Side-chain chemistry at an antibody interface with a Streptomyces RidA family protein

A largely helical protein surface that mixes charged side chains with small polar and nonpolar ones poses a chemical problem. A binder must cover the nonpolar patches while compensating the polar groups it pulls out of water. Here that surface belonged to a RidA family protein from Streptomyces, and the binder was an antibody Fv.

Target sequence: MPLDAHGKLVGEGDAVRQARQVVANLEEQLRAVGSGLAHVVATDVYVVSTDPAALSAVWDVVESSGLSTGPHSSTLLGVACLGYTGQLVEITATAVVPEPS

Starting design: VH: EVKLEESGGGLVQPGGSMKLSCVASRFPFSYFIMNWVRQSPEKGLEWVAQIAAKASSYATHYAESVKGRFTISRDDSKSSVYLQMNNLRAEDTGIYYCTGFTYDNWGQGTLVTVSA VL: DIVMTQAAPSVPVTPGESVSISCRSSKSLPERFGGPKLYWFLQRPGQSPQLLIYRMVYLHSGVPDRFSGSGSGTAFTLRISRVEAEDVGVYYCMQAEELPRTFGAGTKLELK

Here is the predicted structure of the unmutated complex.
């Protein structure tokens, strides 16, 4: 979800700005459960658009965060809408939780 | 919109040292790669260094021409990236920009002049 | 390192004309998720570089549609239709396929 710490939508009408916030939020969610971006094994990237330009711009944001440098499956899709009003981007991830030593 | 603001440039003698700063605002800085790029009349635009985000262990990379002399670092609590430049040479003269990985945002640049 | 070559250091143009600026890479830039990692910038006099085209073909936000990019492999072209006075400046290509990132030497667009 491209929401700030107060639950407010970041970057209304701006998929790139939303993507930056979603990456940040995803890392925090992974950390909260004892994982992190480095432990991701699969990602799904959803963009509300029919234009490949928007998908490519969002993908550049994903690549600047290190998410796509590891060996994992990635999917990038244009979709008709997402579930939150004004939401243009969503990223979901499957990750392993490292064993405590 | 994303804002990047470089500072710390000036005149320095060959062999001297200087530290550049770049303050970023209006995006979640700590999760993204940052770069320094410089520009001179002789060499045009030249990528200098890159520092990764915390999730990638702050990995650093340098252009061969600056390796061993320059150190890129960052302070995520201040949304800042730095370039420590040692043993400066005349060929290091130029305008130094900070940019993100996607190069869609550039600061105004800070001028470094290395001259006797 | 991938060497980026812009053979023309300057291109004179009359306002209203169309112009093409060429860039070549020493190594093929492969198809990547999102497109090949080839970027075009404009630097107007006294300004910082600004992104025009990302992933070889896509216009950056706010860039007029009279700009377009094309190419494949090692050969890339920026086309400007109906050149305007505000288009004056130096155009650079850049590859982001590998480190070090490398730029062409630039092509200066000049009004004649």
């Amino acid at each position: 979800m491209p929401l700030d710490a107060h639950g407010k939508l970041v970057g209304e009408g701006d998929a790139v700005r939303q993507a930056r916030q979603v990456v940040a939020n995803l890392e925090e969610q992974l950390r909260a459960v004892g994982s992190g971006l480095a432990h991701v094994v699969a990602t799904d990237v959803y963009v509300v658009s029919t234009d490949p330009a928007a998908l490519s711009a969002v993908w550049d944001v994903v690549e600047s965060s290190g998410l796509s440098t590891g060996p994992h499956s990635s999917t990038l899709l244009g979709v008709a809408c997402l579930g939150y009003t004004g939401q243009l981007v969503e990223i979901t991830a499957t990750a392993v939780v490292p064993e405590p030593s | 919109e994303v804002k990047l603001e470089e500072s710390g440039g000036g005149l320095v003698q060959p062999g001297g040292s200087m530290k550049l700063s770049c303050v970023a605002s209006r995006f979640p800085f700590s999760y993204f790669i940052m770069n320094w790029v410089r520009q001179s009349p002789e060499k045009g635009l030249e990528w200098v260094a890159q520092i990764a985000a915390k999730a990638s262990s702050y990995a650093t990379h340098y252009a061969e021409s600056v390796k061993g002399r320059f150190t890129i670092s960052r302070d995520d609590s201040k949304s800042s990236v730095y370039l420590q430049m040692n043993n400066l040479r005349a060929e290091d003269t130029g305008i130094y920009y900070c940019t993100g990985f996607t190069y869609d945002n550039w600061g105004q640049g800070t001028l470094v002049t290395v001259s006797a | 390192d991938i060497v980026m070559t812009q053979a023309a250091p300057s291109v004179p143009v009359t306002p209203g004309e169309s112009v093409s600026i060429s860039c070549r890479s020493s190594k093929s830039l492969p198809e990547r998720f999102g497109g090949p990692k080839l970027y075009w910038f404009l630097q107007r006099p006294g300004q910082s570089p600004q992104l025009l085209i990302y992933r070889m073909v896509y216009l950056h936000s706010g860039v007029p549609d009279r700009f377009s990019g094309s190419g494949s492999g090692t050969a890339f072209t920026l086309r400007i239709s109906r050149v305007e006075a505000e288009d004056v400046g130096v155009y650079y290509c850049m590859q982001a396929e590998e480190l070090p990132r490398t730029f062409g030497a630039g092509t200066k667009l000049e009004l004649k």

All structures and outcomes described here were computed from predicted models of the interface, not measured. Binder residues are marked HC (heavy chain) or LC (light chain), and unmarked residues belong to the target. Numbering runs sequentially along each chain and follows no antibody scheme. Each variant was built from, and compared with, the best design so far, called the incumbent.

1. HC S56N changed a CDR-H2 serine that only grazed the target's G66. Predicted affinity stayed about the same, and the starting design remained the incumbent. The asparagine hydrogen-bonded to T69, and LC F33 picked up contact with S74. An exposed hydrogen bond may earn little because it replaces one with water.

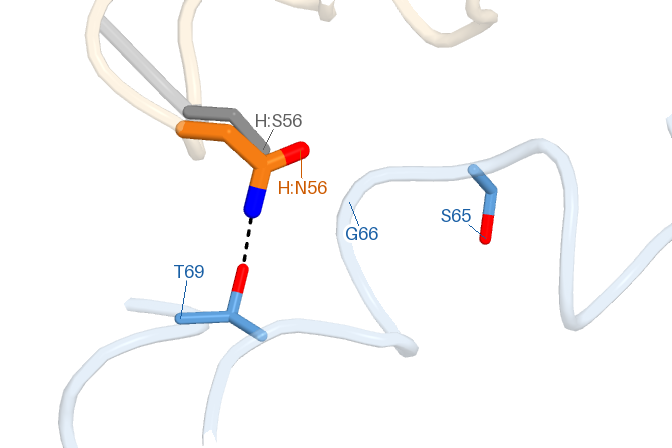
HC S56N, with the old side chain in gray, the new one in orange, and target S65, G66 and T69 in blue. In every panel, a dashed line is a polar contact in that particular model; only those that persist from model to model count as bonds in the text.

2. LC F33R replaced a CDR-L1 phenylalanine that lay against W59, T75 and L76 and hydrogen-bonded to W59 through its backbone. The modelled interaction got stronger, and the change was carried forward. Arginine still covered W59 and L76 and bonded to the backbone of S74. Its aliphatic stem and polar tip may suit this patch better than a rigid ring.

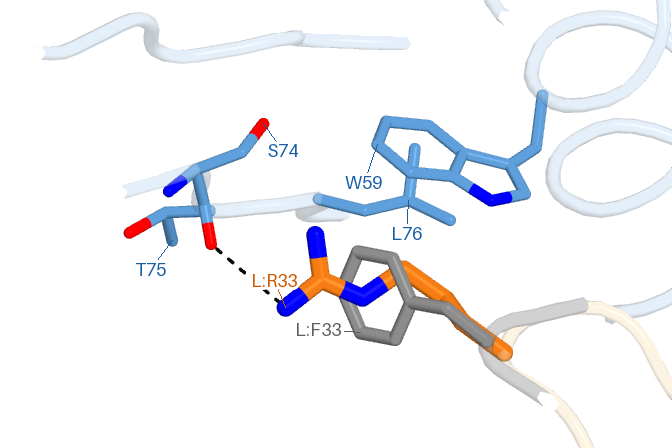
LC F33R beside target W59, S74, T75 and L76.

3. HC Y31V was paired with LC R33I. The CDR-H1 tyrosine had rested on A24 and E27 and hydrogen-bonded to E28, while the arginine met W59, L76 and S74. The variant came out level in the prediction and was not kept. Valine added V23 and a backbone-to-backbone bond with G66 but gave up E28, isoleucine lost S74, and HC F32 left V23. The changes could have been individually neutral or could have offset each other.

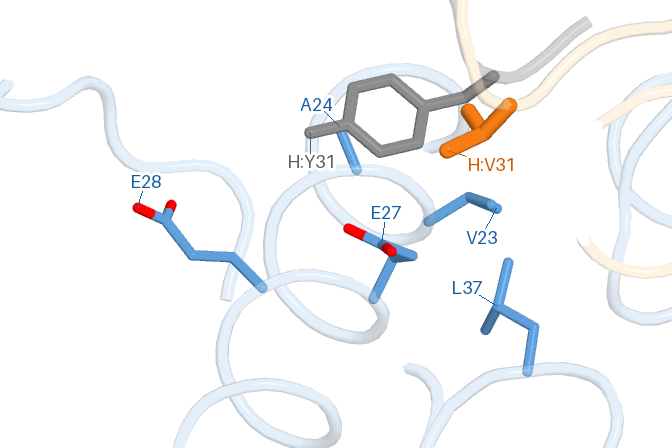
HC Y31V among target V23, A24, E27, E28 and L37.

4. LC R55Q altered the CDR-L2 arginine that formed salt bridges with D60 and E63. Predicted affinity was far lower, so the arginine stayed. Glutamine hydrogen-bonded to S56 and D60, and LC K37 gained a salt bridge to D60. A neutral amide apparently could not replace a positive charge at this acidic patch, even with the lysine's help.

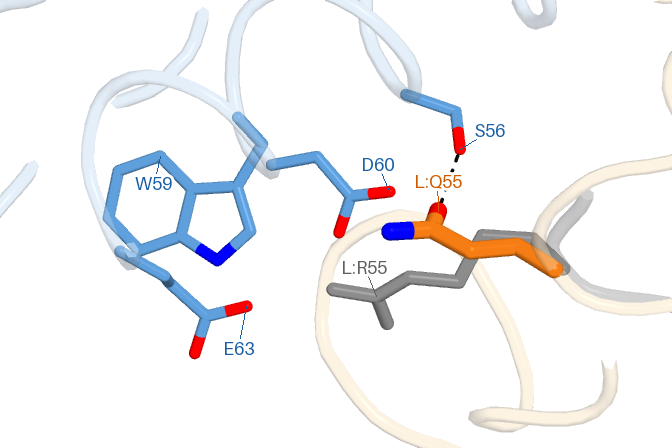
LC R55Q with target S56, W59, D60 and E63.

5. HC Y31V was combined with HC A52R. The tyrosine had contacted A24, E27 and E28, whereas the CDR-H2 alanine had no lasting partner. By the model, this variant was more likely to bind, and it became the incumbent. Valine fitted against V23, A24, E27 and L37 with a backbone bond to G66, and arginine hydrogen-bonded to S68. HC A55 gained A38, G66 and T69, while HC F32 lost V23. The two loops may have seated more closely, but neither change can take the credit alone.

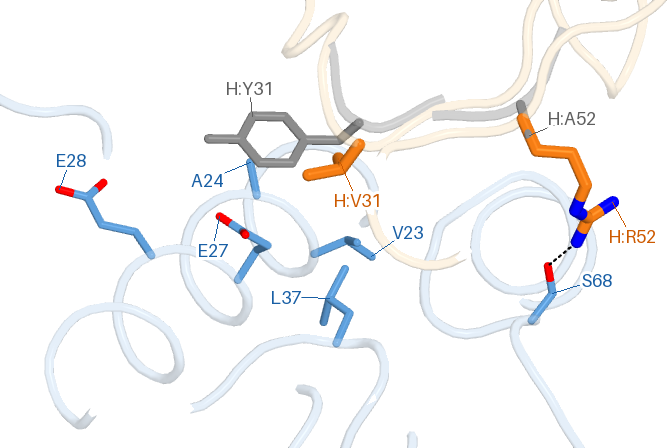
HC Y31V and HC A52R with target V23, A24, E27, E28, L37 and S68.

6. HC V31G and LC Y54S shortened two side chains. The valine had touched V23, A24, E27 and L37, and the framework tyrosine had covered S56 and A57 while bonding to the A53 backbone. The pair fell far behind in the prediction and was dropped. Glycine kept only the backbone bond to G66, and serine just brushed D60. Lost packing was the likely cost, although HC F32 regained V23.

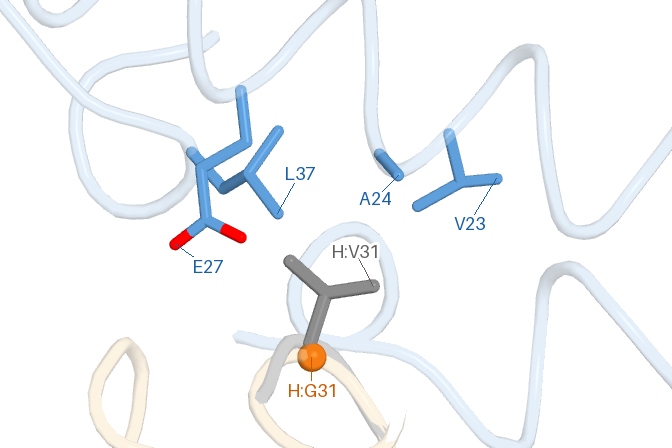
HC V31G facing target V23, A24, E27 and L37.

7. HC F32E, HC A55N and LC K37N came together. The CDR-H1 phenylalanine had sat among R20, V61, S64 and S65, the CDR-H2 alanine had met L37, A38, G66 and T69, and the CDR-L1 lysine had paired with E63. The model rated the variant far less likely to bind, and the incumbent stood. No reliable pose emerged, so the new contacts are unknown. Burying a carboxylate, crowding the alanine's site and removing a salt bridge are all possible causes.

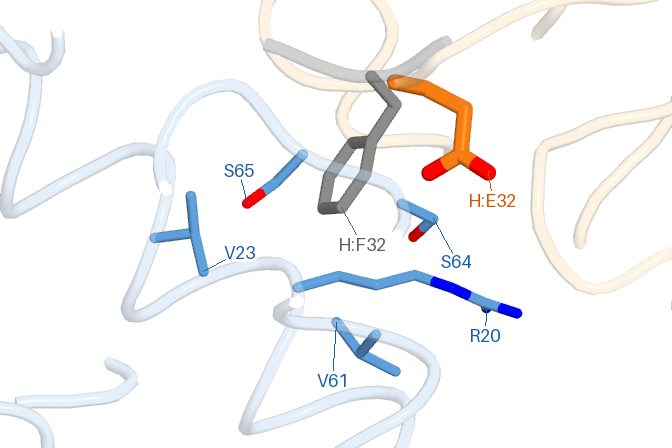
HC F32E, laid onto the incumbent's pose, with target R20, V23, V61, S64 and S65.

8. HC F27H accompanied LC Y58F. The CDR-H1 phenylalanine had made glancing contact with R20, and the CDR-L2 tyrosine had lain over P52, A53 and S56. The modelled interaction got weaker, and neither change was kept. Histidine found no stable partner, the new phenylalanine preserved the tyrosine's contacts, and HC F32 regained V23. These contacts do not clearly explain the loss.

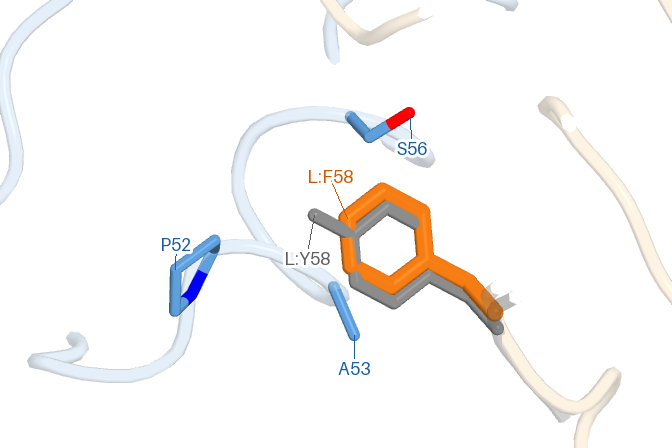
LC Y58F over target P52, A53 and S56.

9. HC A53P in CDR-H2, HC F101G in CDR-H3 and LC M56A in CDR-L2 were made at once. Of the old residues, only the phenylalanine had consistently touched the target, at E63 and S64. Predicted affinity was higher, and all three changes entered the incumbent. Proline skimmed S65 and G66, and glycine skimmed S64. Nearby, HC F27 settled on R20, HC T102 reached V61, and HC F32 exchanged S64 for V23. The benefit was probably indirect, with reshaped loops letting neighbours fit better.

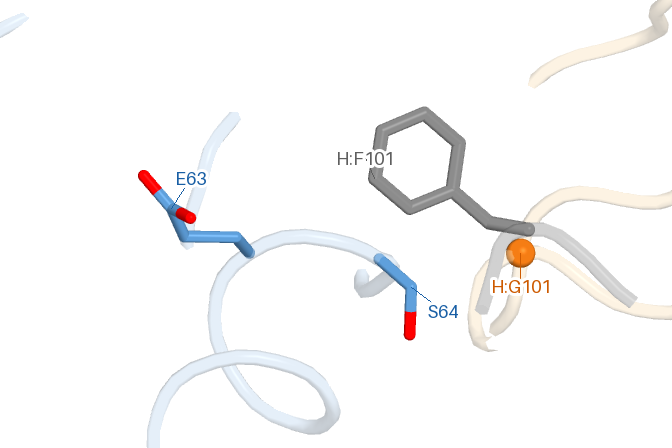
HC F101G next to target E63 and S64.

10. HC F32N put a small amide in place of the ring lodged among R20, V23, V61 and S65. This variant came out behind in the prediction and was set aside. Asparagine scarcely reached S64 and S65, and HC V31 lost L37, though HC T102 gained a hydrogen bond to R20. The site appears to need nonpolar bulk spanning the two target valines.

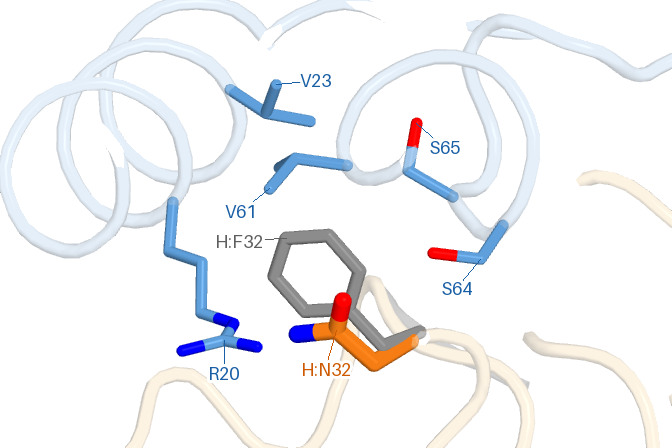
HC F32N amid target R20, V23, V61, S64 and S65.

11. LC R33I, now alone, replaced the arginine that leaned on W59 and L76 and hydrogen-bonded to the backbone and side chain of S74. The modelled interaction was essentially unchanged, and arginine stayed. Isoleucine retained only W59. The S74 bonds therefore seem dispensable, and arginine's earlier advantage may have owed more to removing the phenylalanine.

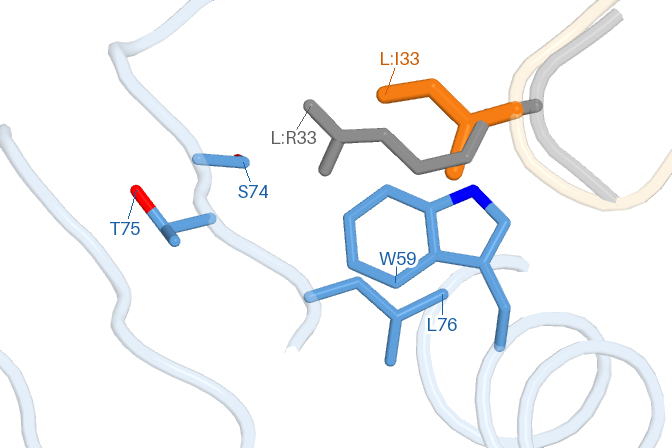
LC R33I near target W59, S74, T75 and L76.

12. HC P28F, HC G101S and LC Y39E were combined. The CDR-H1 proline had rested on R20 and A24, the glycine had grazed S64, and the CDR-L1 tyrosine had hydrogen-bonded to D60. Predicted affinity was much lower, leaving the incumbent in place. Phenylalanine touched only R20, serine bonded to S64, and HC T102 traded V61 for a bond to R20. The glutamate placed a negative charge close to D60, making repulsion a plausible cause, though it was not tested separately.

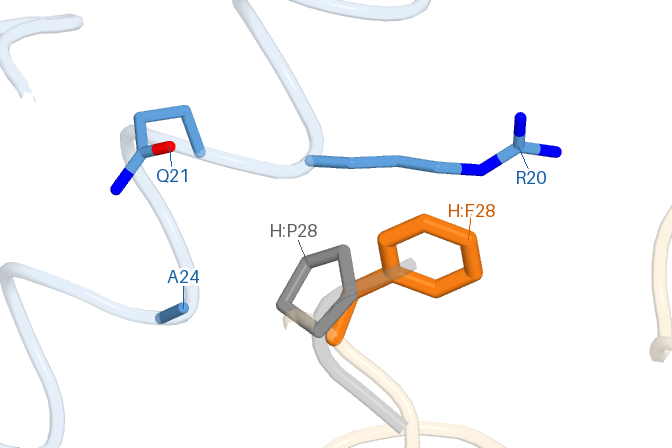
HC P28F with target R20, Q21 and A24.

13. HC G101H and HC T102H in CDR-H3 joined LC R33L. The glycine had lain near S64, the threonine against D60 and V61, and the arginine against W59, S74 and L76. The modelled interaction became much weaker, and the variant was discarded. HC H101 contacted R20, V61 and S64, HC H102 hydrogen-bonded to D60, and leucine kept W59 and L76. HC F27 lost R20. Despite their new contacts, the histidines may have crowded the loop or been costly to bury.

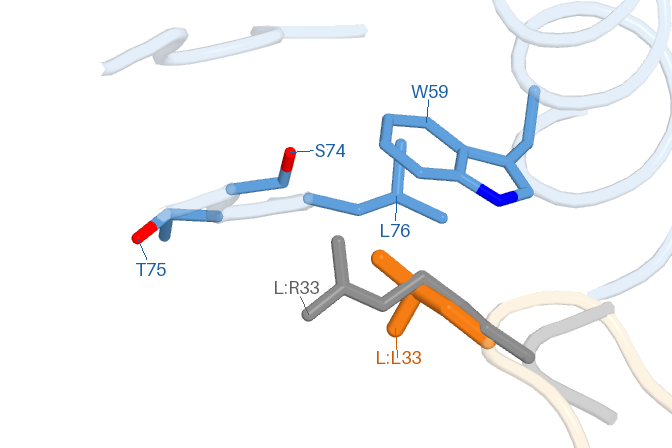
LC R33L alongside target W59, S74, T75 and L76.

14. LC Y54I changed the framework tyrosine that covered S56 and A57 and bonded to the A53 backbone. By the model, binding was about as likely as before, so tyrosine remained. Isoleucine kept the packing without the hydrogen bond, suggesting that covering this stretch of helix mattered more than the hydroxyl did.

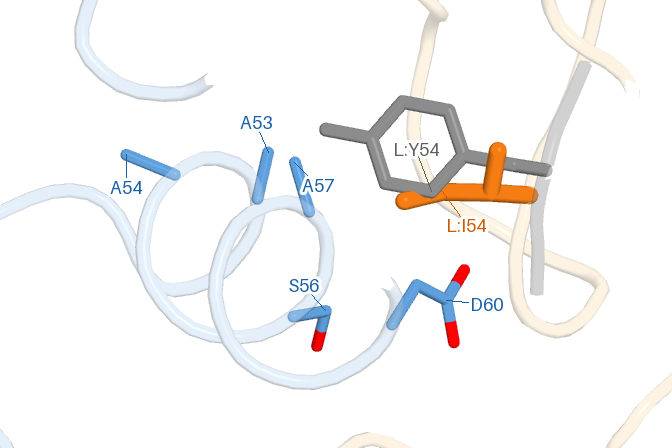
LC Y54I with target A53, A54, S56, A57 and D60.

15. HC R52L and HC A55L placed two leucines in CDR-H2. The arginine had bonded to S68, and the alanine had nestled against L37, A38 and G66 with a backbone bond to T69. Predicted affinity was lower, and the incumbent held. HC L52 had no persistent contact, while HC L55 touched E27 and L37 but lost the alanine's other partners. HC V31 also lost L37, and LC R33 a bond to S74. Extra bulk at HC 55 may have displaced the loop.

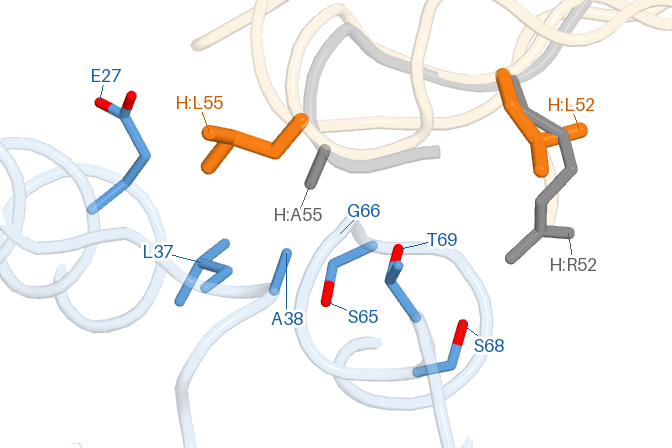
HC A55L and HC R52L with target E27, L37, A38, G66, S68 and T69.

16. HC V31Y and LC R33F restored two starting residues, together with HC T102V. The valine had contacted V23, A24, E27, L37 and G66, the arginine W59, S74 and L76, and the threonine D60 and V61. This variant finished far behind in the prediction and was not adopted. Tyrosine regained E28 but lost V23, L37 and G66, phenylalanine lost S74, and HC V102 touched only D60. HC A55 lost its bond to T69. Reversing parts of two earlier gains probably contributed, though each change's share is unknown.

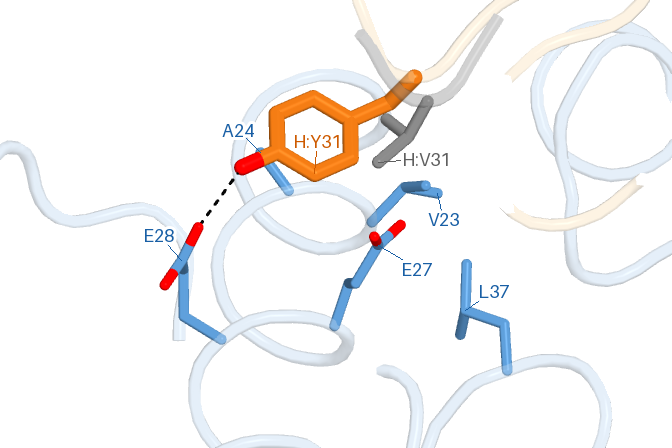
HC V31Y beside target V23, A24, E27, E28 and L37.

17. HC T102N exchanged the threonine lying against D60 and V61. Predicted affinity hardly moved, and threonine was retained. Asparagine contacted D60 alone, which suggests that reaching V61 from this position was not essential.

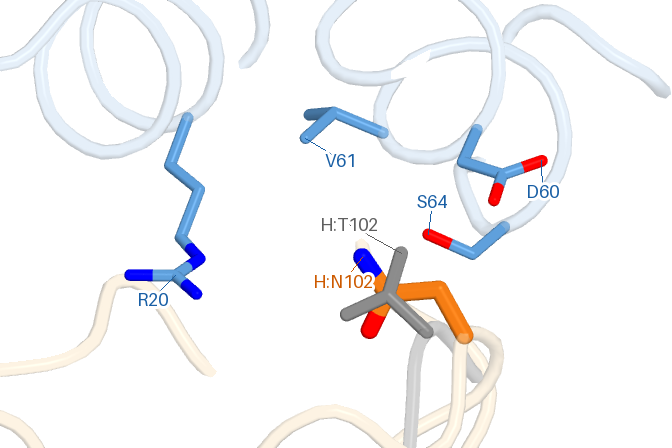
HC T102N with target R20, D60, V61 and S64.

18. HC R52N replaced the arginine that hydrogen-bonded to S68. The prediction put the variant about even with the incumbent, which stayed. Asparagine made no sustained target contact, so the S68 bond seems to have added little. This also points toward HC A55L as the costlier change in variant 15, although leucine at HC 52 was never tested alone.

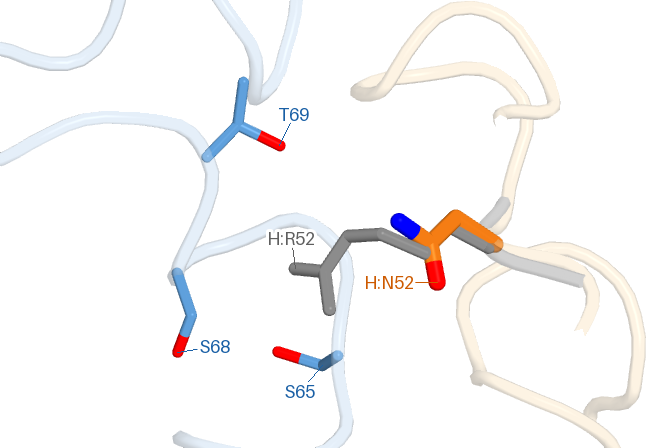
HC R52N near target S65, S68 and T69.

The best design overall was variant 9, which carried HC Y31V, HC A52R, HC A53P, HC F101G, LC F33R and LC M56A. Its predicted affinity was far higher than that of the starting design, and its interface was modelled with confidence.

Final design: VH: EVKLEESGGGLVQPGGSMKLSCVASRFPFSVFIMNWVRQSPEKGLEWVAQIRPKASSYATHYAESVKGRFTISRDDSKSSVYLQMNNLRAEDTGIYYCTGGTYDNWGQGTLVTVSA VL: DIVMTQAAPSVPVTPGESVSISCRSSKSLPERRGGPKLYWFLQRPGQSPQLLIYRAVYLHSGVPDRFSGSGSGTAFTLRISRVEAEDVGVYYCMQAEELPRTFGAGTKLELK

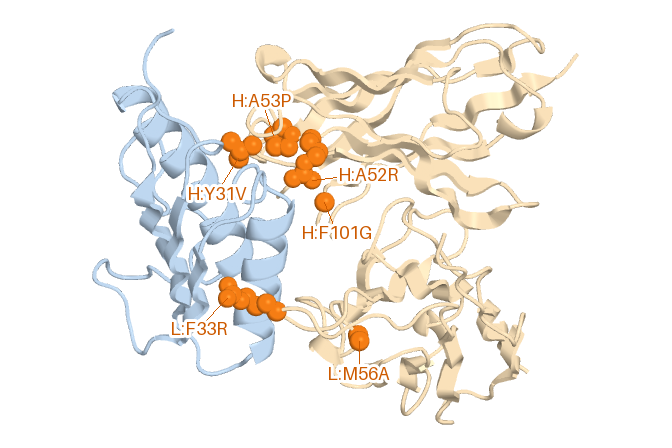
The whole final complex, with the target in pale blue, the binder in pale orange, and side chains that differ from the start as orange spheres.

Against this target, the predictions favored positive charge and hydrogen-bond donors facing the acidic D60 and E63. LC R55 had the clearest support, with LC K37 and LC Y39 serving the same patch. They also favored nonpolar packing from CDR-H1: an aromatic ring at HC 32 between V23 and V61 and, on evidence from combined changes, a compact valine at HC 31. Small residues at HC 55 and HC 101 went with a better predicted fit, though neither was isolated. The salt bridge from HC D104 to R20 and the backbone bond from HC I33 to S64 were present in both the starting and final designs but went untested.

Other positions allowed more freedom. Arginine or isoleucine served at LC 33 against W59, tyrosine or isoleucine at LC 54, threonine or asparagine at HC 102, and arginine or asparagine at HC 52. Gaining or losing a peripheral hydrogen bond often made little predicted difference. The predictions argued most directly against neutralizing LC R55, putting a small polar residue at HC 32 and leaving phenylalanine at LC 33. Less directly, they disfavored an acid beside D60, stripping HC 31 and LC 54 of their packing together, and adding bulk where CDR-H2 and CDR-H3 lie close to the target.